# Reading a nanobody interface with a CoA-binding domain protein

The target is a CoA-binding domain-containing protein from Bacteroidota, possibly one domain of a longer chain.

Target sequence: MKKKTLVLGASLKPNRYSNIAINRLVSNNQPTVAIGLREGTVNGVTIEKEQVDFKDIDTVTLYLGAKHQPEYYEYIVSLNPKRVIFNPGTENPEFYKILKANNIEVDLACTLVMLATNQY

The site includes a target loop carrying P88, G89 and E91, a largely hydrophobic stretch from L108 to V113, and Y17 on a nearby helix.

The binder is a nanobody of 123 residues, starting from this sequence: QLQLQESGPGLVKPSETLSLTCTVSGGSISNSDYVWGWIRQPPGKGLEWIGHIYSDGRAYYNPSLENRVTISVDTSKNQFSLKLSSVTAADTAVYYCARVDLGRPDGEFQFVRGQGTLVTVSS

Co-folded model of the target and the binder:
Amino acid sequence: MKKKTLVLGASLKPNRYSNIAINRLVSNNQPTVAIGLREGTVNGVTIEKEQVDFKDIDTVTLYLGAKHQPEYYEYIVSLNPKRVIFNPGTENPEFYKILKANNIEVDLACTLVMLATNQY
Amino acid sequence: QLQLQESGPGLVKPSETLSLTCTVSGGSISNSDYVWGWIRQPPGKGLEWIGHIYSDGRAYYNPSLENRVTISVDTSKNQFSLKLSSVTAADTAVYYCARVDLGRPDGEFQFVRGQGTLVTVSS
């Protein structure tokens, strides 16, 4: 089943986990969009700097530390995803409360592990 | 070579506490490049991330487990542990301990887990 995914905190640097995640999502045939600090392209996915109103987002996977997440709370809720994945290093209990209040699943996990084990 | 080995009781009664230990050999639990996690797979279902702990003792838990979880690290024994309180039949699963790379310069993702241990919750 395809799960359109927003990678939030995307990087152009090949050794960053968000960059690897974009490559693995694309290889797994998941429709992928990305937002990050630097515009560019990773494996055919454009990294946007702005909070683009992406449609039909199933999953948001976070590669931003908790201190950088508050400016995205309202945006992510507006996308109405089914789930938000908090990768190691992005944990944010404050945001869990906001997501739960809006009927969005909070998933404390590692996106790369889920893809590697066919659990995405 | 790194090895992770789960240990603990394979049968736990409902309402009691599930307790598992992961023994790490061939590597150091104190290495700050990694987090140490517990994952489970209920019968016929996918993997569920229970939580993880950093080498400095900071632990984070999947909110779906309603604060029933405690993960701790004992650096002197090169071990980390899981306690899951108030178990029900829904907690029956194969439990894995794991090492997850926080970010390596070479860009290669590394995920290492133990062979897993079945824990059955039954009276």

Numbering is sequential along each chain and follows no antibody scheme. All structures and binding changes here come from a model's predictions, and none is measured. Each candidate is made from the baseline, the best design so far, and compared with it.

## 1. Position 35

Q: In the binder's CDR1, V35 rests against target P88. What follows from swapping V to W at position 35?

A: The modelled interaction gets much weaker, so V35 stays. The candidate cannot be placed reliably on the target. Tryptophan is probably too bulky for the space beside P88.

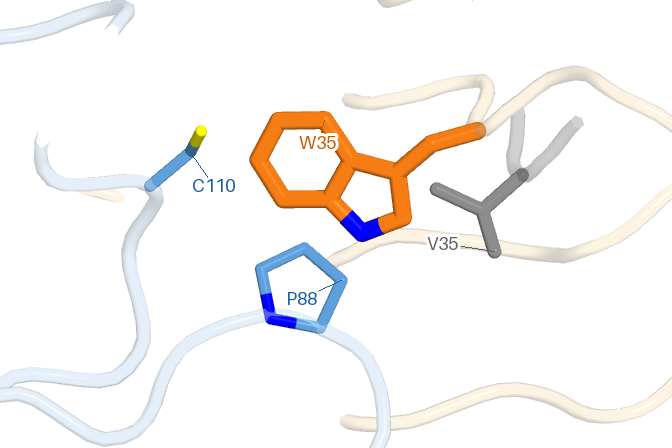
V to W at position 35 near target P88 and C110, with the old side chain gray, the new one orange and target residues blue. The close-ups each come from a single predicted structure, whose polar contacts are dashed; the text counts only contacts that most of the models share.

## 2. Position 105

Q: The backbone of P105, in CDR3, hydrogen-bonds to target N15. How does P to G at position 105 fare?

A: This candidate is expected to be a stronger binder and becomes the baseline. G105 only grazes N15, so direct contacts do not explain the gain. Removing proline's ring may let the loop relax.

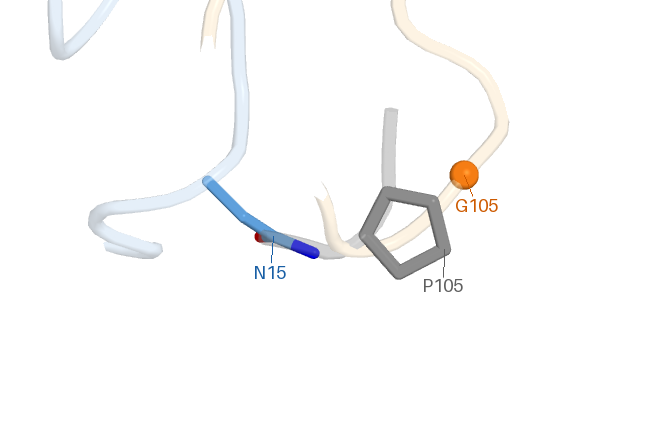
P to G at position 105, beside target N15.

## 3. Positions 54 and 109

Q: Binder Y54, in CDR2, hydrogen-bonds to target E91 and the G89 backbone. F109, in CDR3, packs against target Y17, C110, L112 and V113. What happens with Y to W at position 54 plus F to V at position 109?

A: The predicted effect is strongly negative, and neither swap is kept. No trustworthy complex emerges. Tryptophan lacks tyrosine's hydroxyl and valine fills less space than phenylalanine, so either could be responsible.

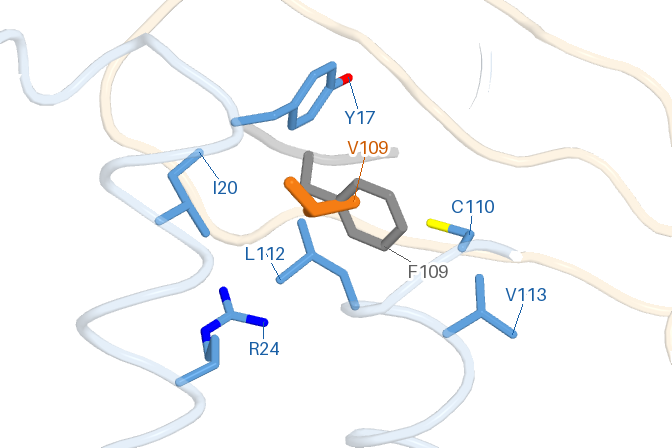
F to V at position 109, among target Y17, C110, L112 and V113.

## 4. Position 54

Q: Binder Y54 also lies against target E91 while making its hydrogen bonds. What does Y to N at position 54 do?

A: A much weaker binder is expected, with no dependable binding orientation, and Y54 remains. Asparagine can form hydrogen bonds, but is probably too short to reach the same partners or replace the ring's packing.

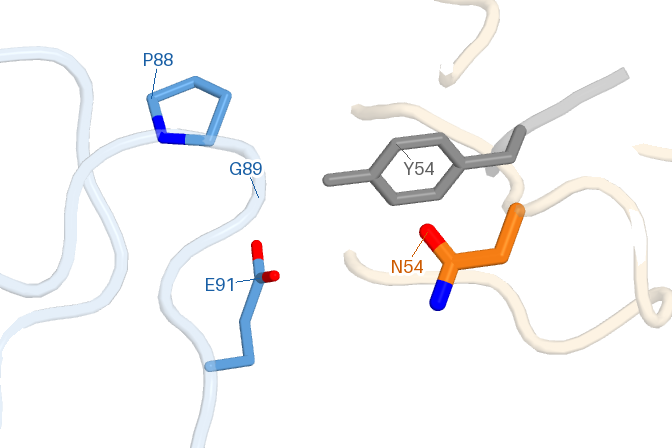
Y to N at position 54, near target P88, G89 and E91.

## 5. Position 109

Q: Binder F109 covers the target patch of Y17, C110, L112 and V113. What is the effect of F to H at position 109?

A: The modelled interaction gets far weaker, leaving the baseline unchanged. The binder's placement becomes uncertain. Histidine is aromatic too, but its smaller, more polar ring likely suits this hydrophobic surface poorly.

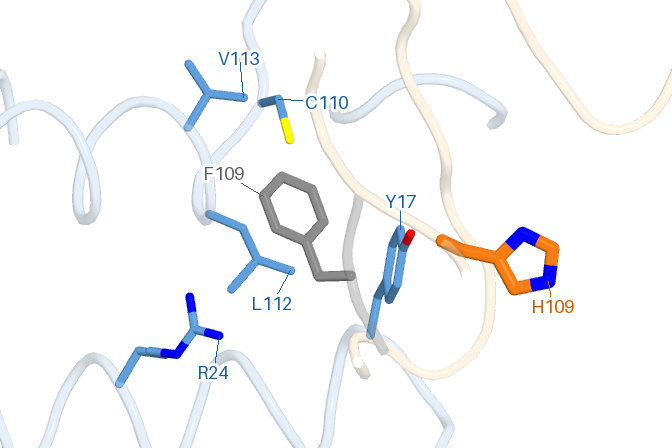
F to H at position 109, overlaid on the baseline pose near target Y17, C110, L112 and V113.

## 6. Position 103

Q: G103, in CDR3, only brushes target Y17. What comes of G to A at position 103?

A: The predicted effect is positive, and A103 joins the baseline. It packs against target Y63 and N87 and forms a backbone-to-backbone hydrogen bond with P88. Binder V100 now meets target C110, while the backbones of binder R104 and G105 bond to target R16 and Y17, respectively. The added methyl group plausibly fills a small space and steadies the surrounding loop.

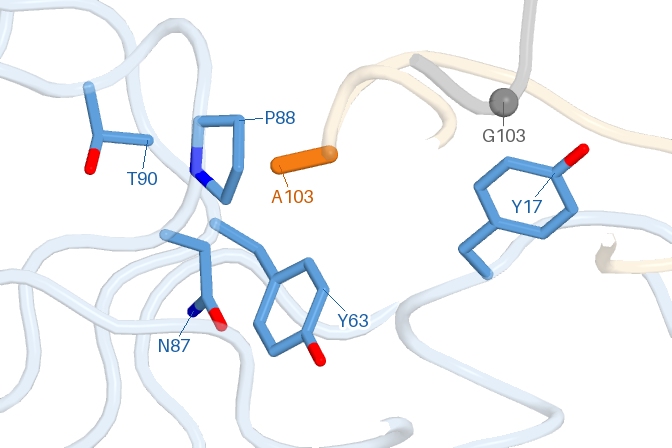
G to A at position 103 near target Y17, Y63, N87 and P88, with the old binder overlaid on the new pose.

## 7. Positions 102 and 103

Q: Binder L102 leans on target P88, and its neighbor A103 contacts target Y63, N87 and P88. How does L to R at position 102 with A to I at position 103 compare?

A: The candidate is expected to be a weaker binder and is set aside. I103 keeps the bond to P88 and touches target Y63, L64, N87, G89 and T90, but R102 only skims target Y17 and P88. Binder H52 loses its packing against P88, and binder R104 and G105 lose their backbone bonds. These losses seem to outweigh the added packing, though neither swap is tested alone.

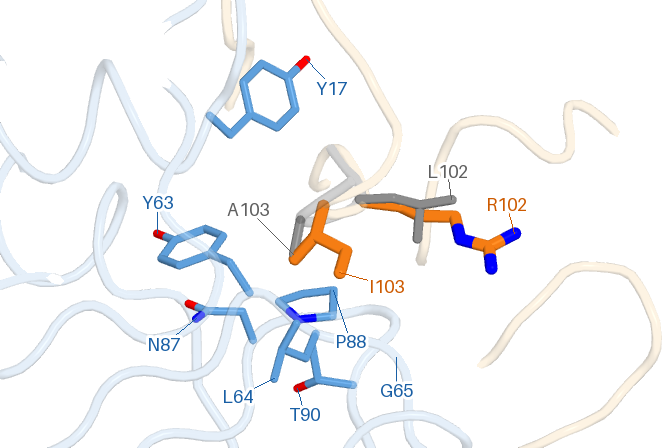
L to R at position 102 and A to I at position 103, near target Y17, Y63, N87 and P88.

## 8. Positions 103 and 104

Q: The backbones of binder A103 and R104 bond to target P88 and R16, respectively. What results from A to P at position 103 and R to D at position 104?

A: The modelled interaction gets much weaker, so the baseline holds. P103 rests on target Y17 and P88 without the hydrogen bond, and D104 finds no stable partner. Binder L102, G105 and D106 also lose contacts. Proline has no backbone NH to donate and aspartate reverses a charge; either may unsettle the loop.

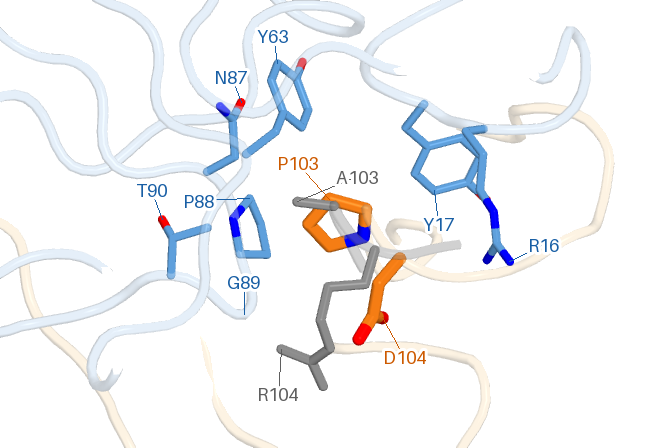
A to P at position 103 and R to D at position 104, near target R16, Y17, Y63 and P88.

## 9. Positions 100 and 106

Q: In CDR3, V100 touches target C110, while D106 lies against target N15 and R16 and bonds through its backbone to Y17. What about V to W at position 100 with D to M at position 106?

A: The predicted effect is large and negative, and both swaps are dropped. Without a reliable bound structure, the cause is unclear. Tryptophan may crowd the interface, or methionine may suit the polar surroundings poorly.

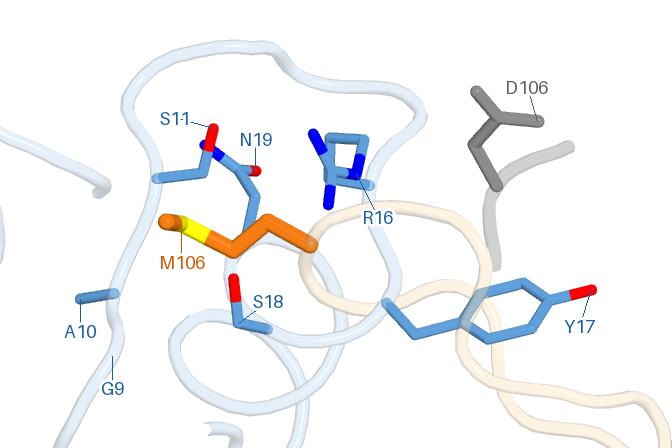
D to M at position 106, overlaid on the baseline pose near target R16, Y17 and S18.

## 10. Position 105

Q: Binder G105 shares a backbone hydrogen bond with target Y17. What does G to A at position 105 bring?

A: This is expected to be a far weaker binder, with no well-defined complex, so G105 stays. Glycine also outperforms proline here, suggesting that the loop favors a backbone shape or close approach that a side chain hinders.

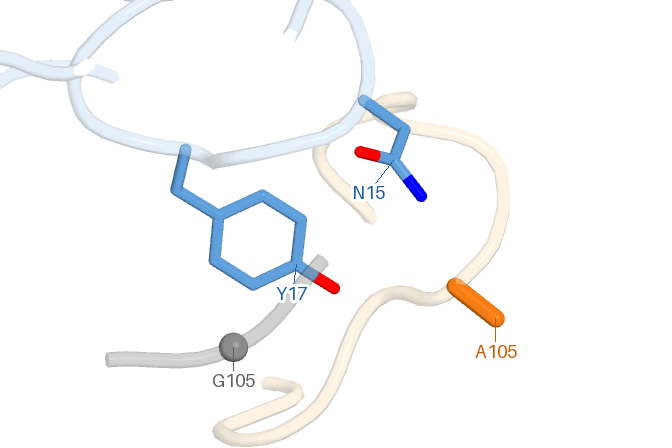
G to A at position 105, overlaid on the baseline pose near target N15 and Y17.

## 11. Position 101

Q: D101, in CDR3, packs against target Y17 and hydrogen-bonds to it. How does D to G at position 101 turn out?

A: The predicted effect is about neutral, and the baseline keeps D101. G101 makes only glancing contact with target Y17 and P88, so the aspartate's interactions apparently bring little net benefit.

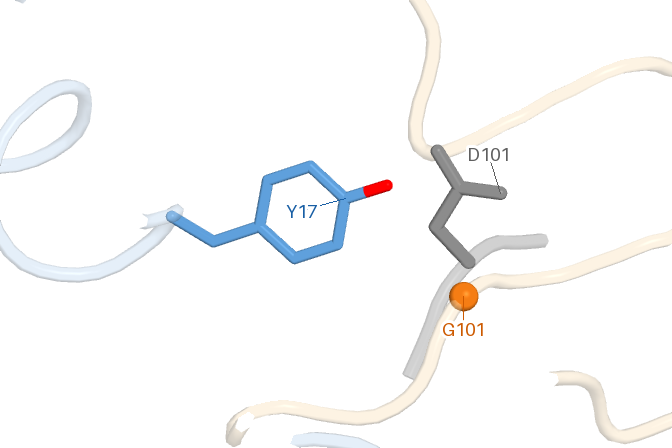
D to G at position 101, beside target Y17.

## 12. Position 61

Q: Y61, in CDR2, just reaches target L108. What follows from Y to F at position 61?

A: The modelled interaction is essentially unchanged, and Y61 is retained. F61 touches L108 just as lightly, suggesting that the hydroxyl matters little at this edge of the interface.

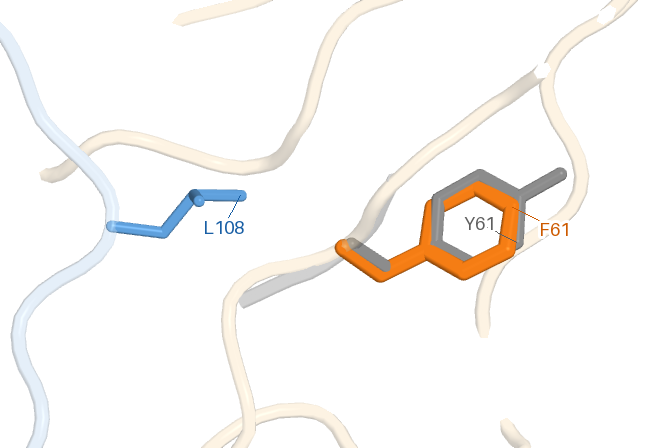
Y to F at position 61, beside target L108.

## 13. Position 109

Q: The ring of binder F109 sits among target Y17, C110, L112 and V113. What happens with F to Y at position 109?

A: The predicted effect is strongly negative, so F109 remains. Y109 leaves the patch and merely brushes target R16. Its hydroxyl probably lacks room or a polar partner in the original spot.

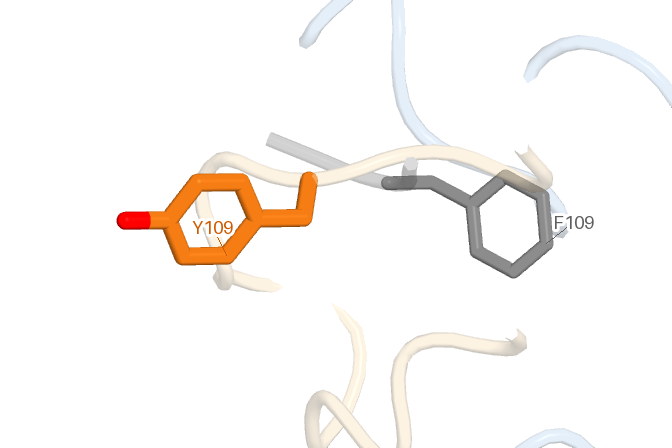
F to Y at position 109, with the old binder overlaid on the new pose.

## 14. Position 101

Q: Binder D101 offers target Y17 packing and hydrogen bonding. What does D to M at position 101 do?

A: Binding is expected to stay about the same, and the swap is not carried forward. M101 packs against Y17 without the hydrogen bond, again suggesting that this bond is dispensable.

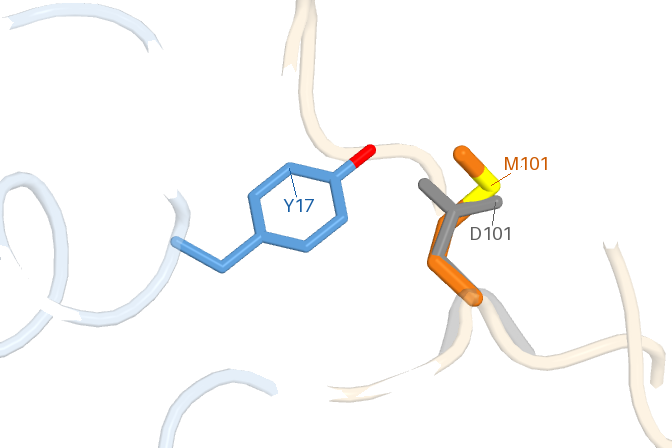
D to M at position 101, beside target Y17.

## 15. Positions 60 and 100

Q: Y60, in CDR2, lies against target E91, and binder V100 against target C110. How does Y to F at position 60 with V to L at position 100 fare?

A: The modelled interaction gets stronger, and both swaps enter the baseline. F60 still contacts E91, L100 now packs against target P88, and binder F111 gains contact with target T117. Leucine's longer reach may improve the fit, but the swaps' contributions cannot be separated.

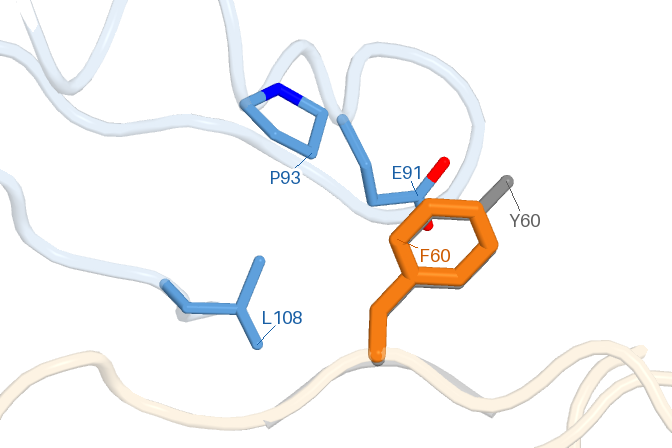
Y to F at position 60, near target E91, P93 and L108.

## 16. Position 103

Q: Binder A103 now touches target Y63 and bonds to the P88 backbone. In this setting, what is the effect of A to G at position 103?

A: A much weaker binder is expected, so A103 stays. G103 only grazes target Y17. Binder G105 loses its bond to Y17, and binder D106 its packing against target N15. Binder L100 picks up target C110, and binder D101 trades packing for a backbone bond to Y17. The spread of changes supports the idea that alanine organizes the loop.

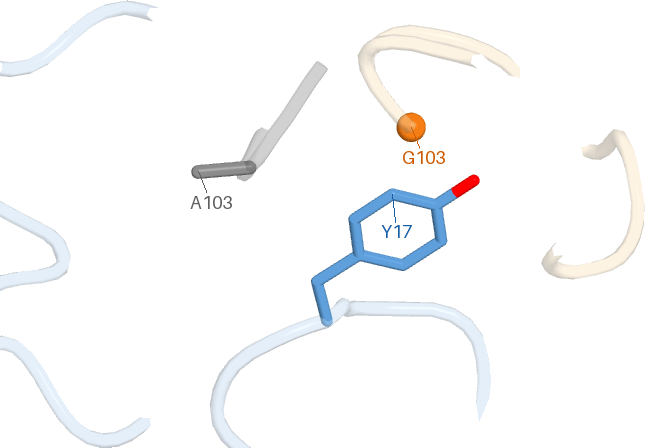
A to G at position 103 near target Y17, with the old binder overlaid on the new pose.

## 17. Positions 103 and 105

Q: Binder A103 and G105 bond to the backbones of target P88 and Y17, respectively. What comes of A to D at position 103 with G to V at position 105?

A: The modelled interaction gets far weaker, and the baseline stands. D103 shifts to target R16 and Y17, forming a salt bridge with the former and a hydrogen bond to the latter's backbone. V105 has no lasting contact, and binder D101, L102 and D106 lose packing. The new bonds apparently cannot offset the disruption, which either swap could cause.

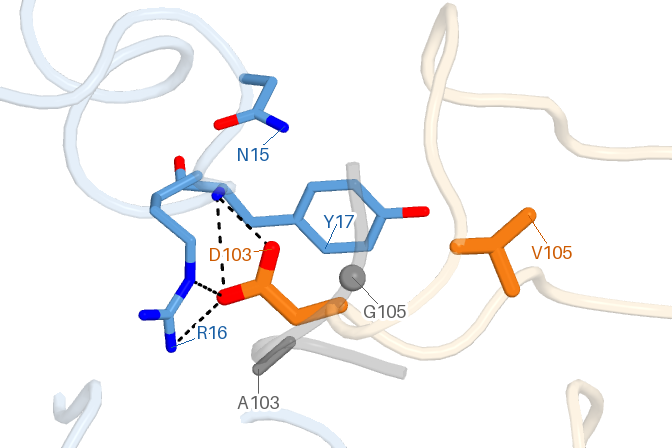
A to D at position 103 and G to V at position 105 near target N15, R16 and Y17, with the old binder overlaid on the new pose.

## The best design and what the target favors

Candidate 15 is the best overall and is expected to be a far stronger binder than the start. It carries Y to F at position 60, V to L at position 100, G to A at position 103 and P to G at position 105.

Final sequence: QLQLQESGPGLVKPSETLSLTCTVSGGSISNSDYVWGWIRQPPGKGLEWIGHIYSDGRAFYNPSLENRVTISVDTSKNQFSLKLSSVTAADTAVYYCARLDLARGDGEFQFVRGQGTLVTVSS

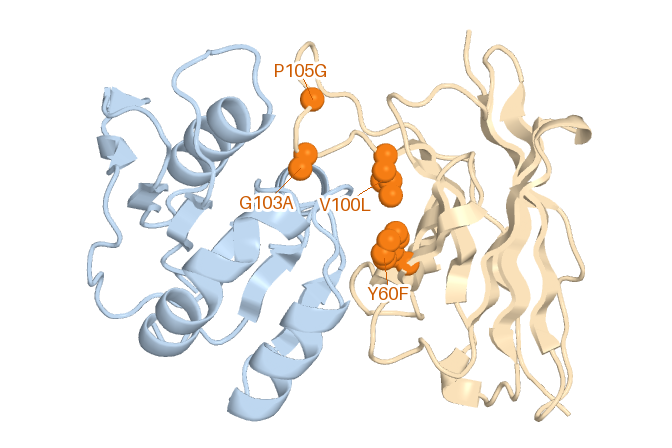
The final complex, with the target pale blue, the binder pale orange and side chains that differ from the start as orange spheres.

The predictions favor a CDR3 whose backbone bonds to the target's backbone at N15, Y17 and P88, with alanine at binder position 103 and glycine at 105. They favor phenylalanine at 109 for the hydrophobic patch, tyrosine at 54 to reach target G89 and E91, and binder F60 and L100 as a pair.

In the model, binder V35, H52 and L102 also surround target P88, while framework residues L47, W49 and P63 join binder F111 in covering the target's C-terminal region. Most of these are never varied, so their preferences remain open. Binder positions 61 and 101 tolerate the swaps tried.

The predictions disfavor great bulk at binder position 35, a short polar side chain at 54, a more polar ring at 109, and replacing A103 or G105, even when a replacement makes new contacts of its own.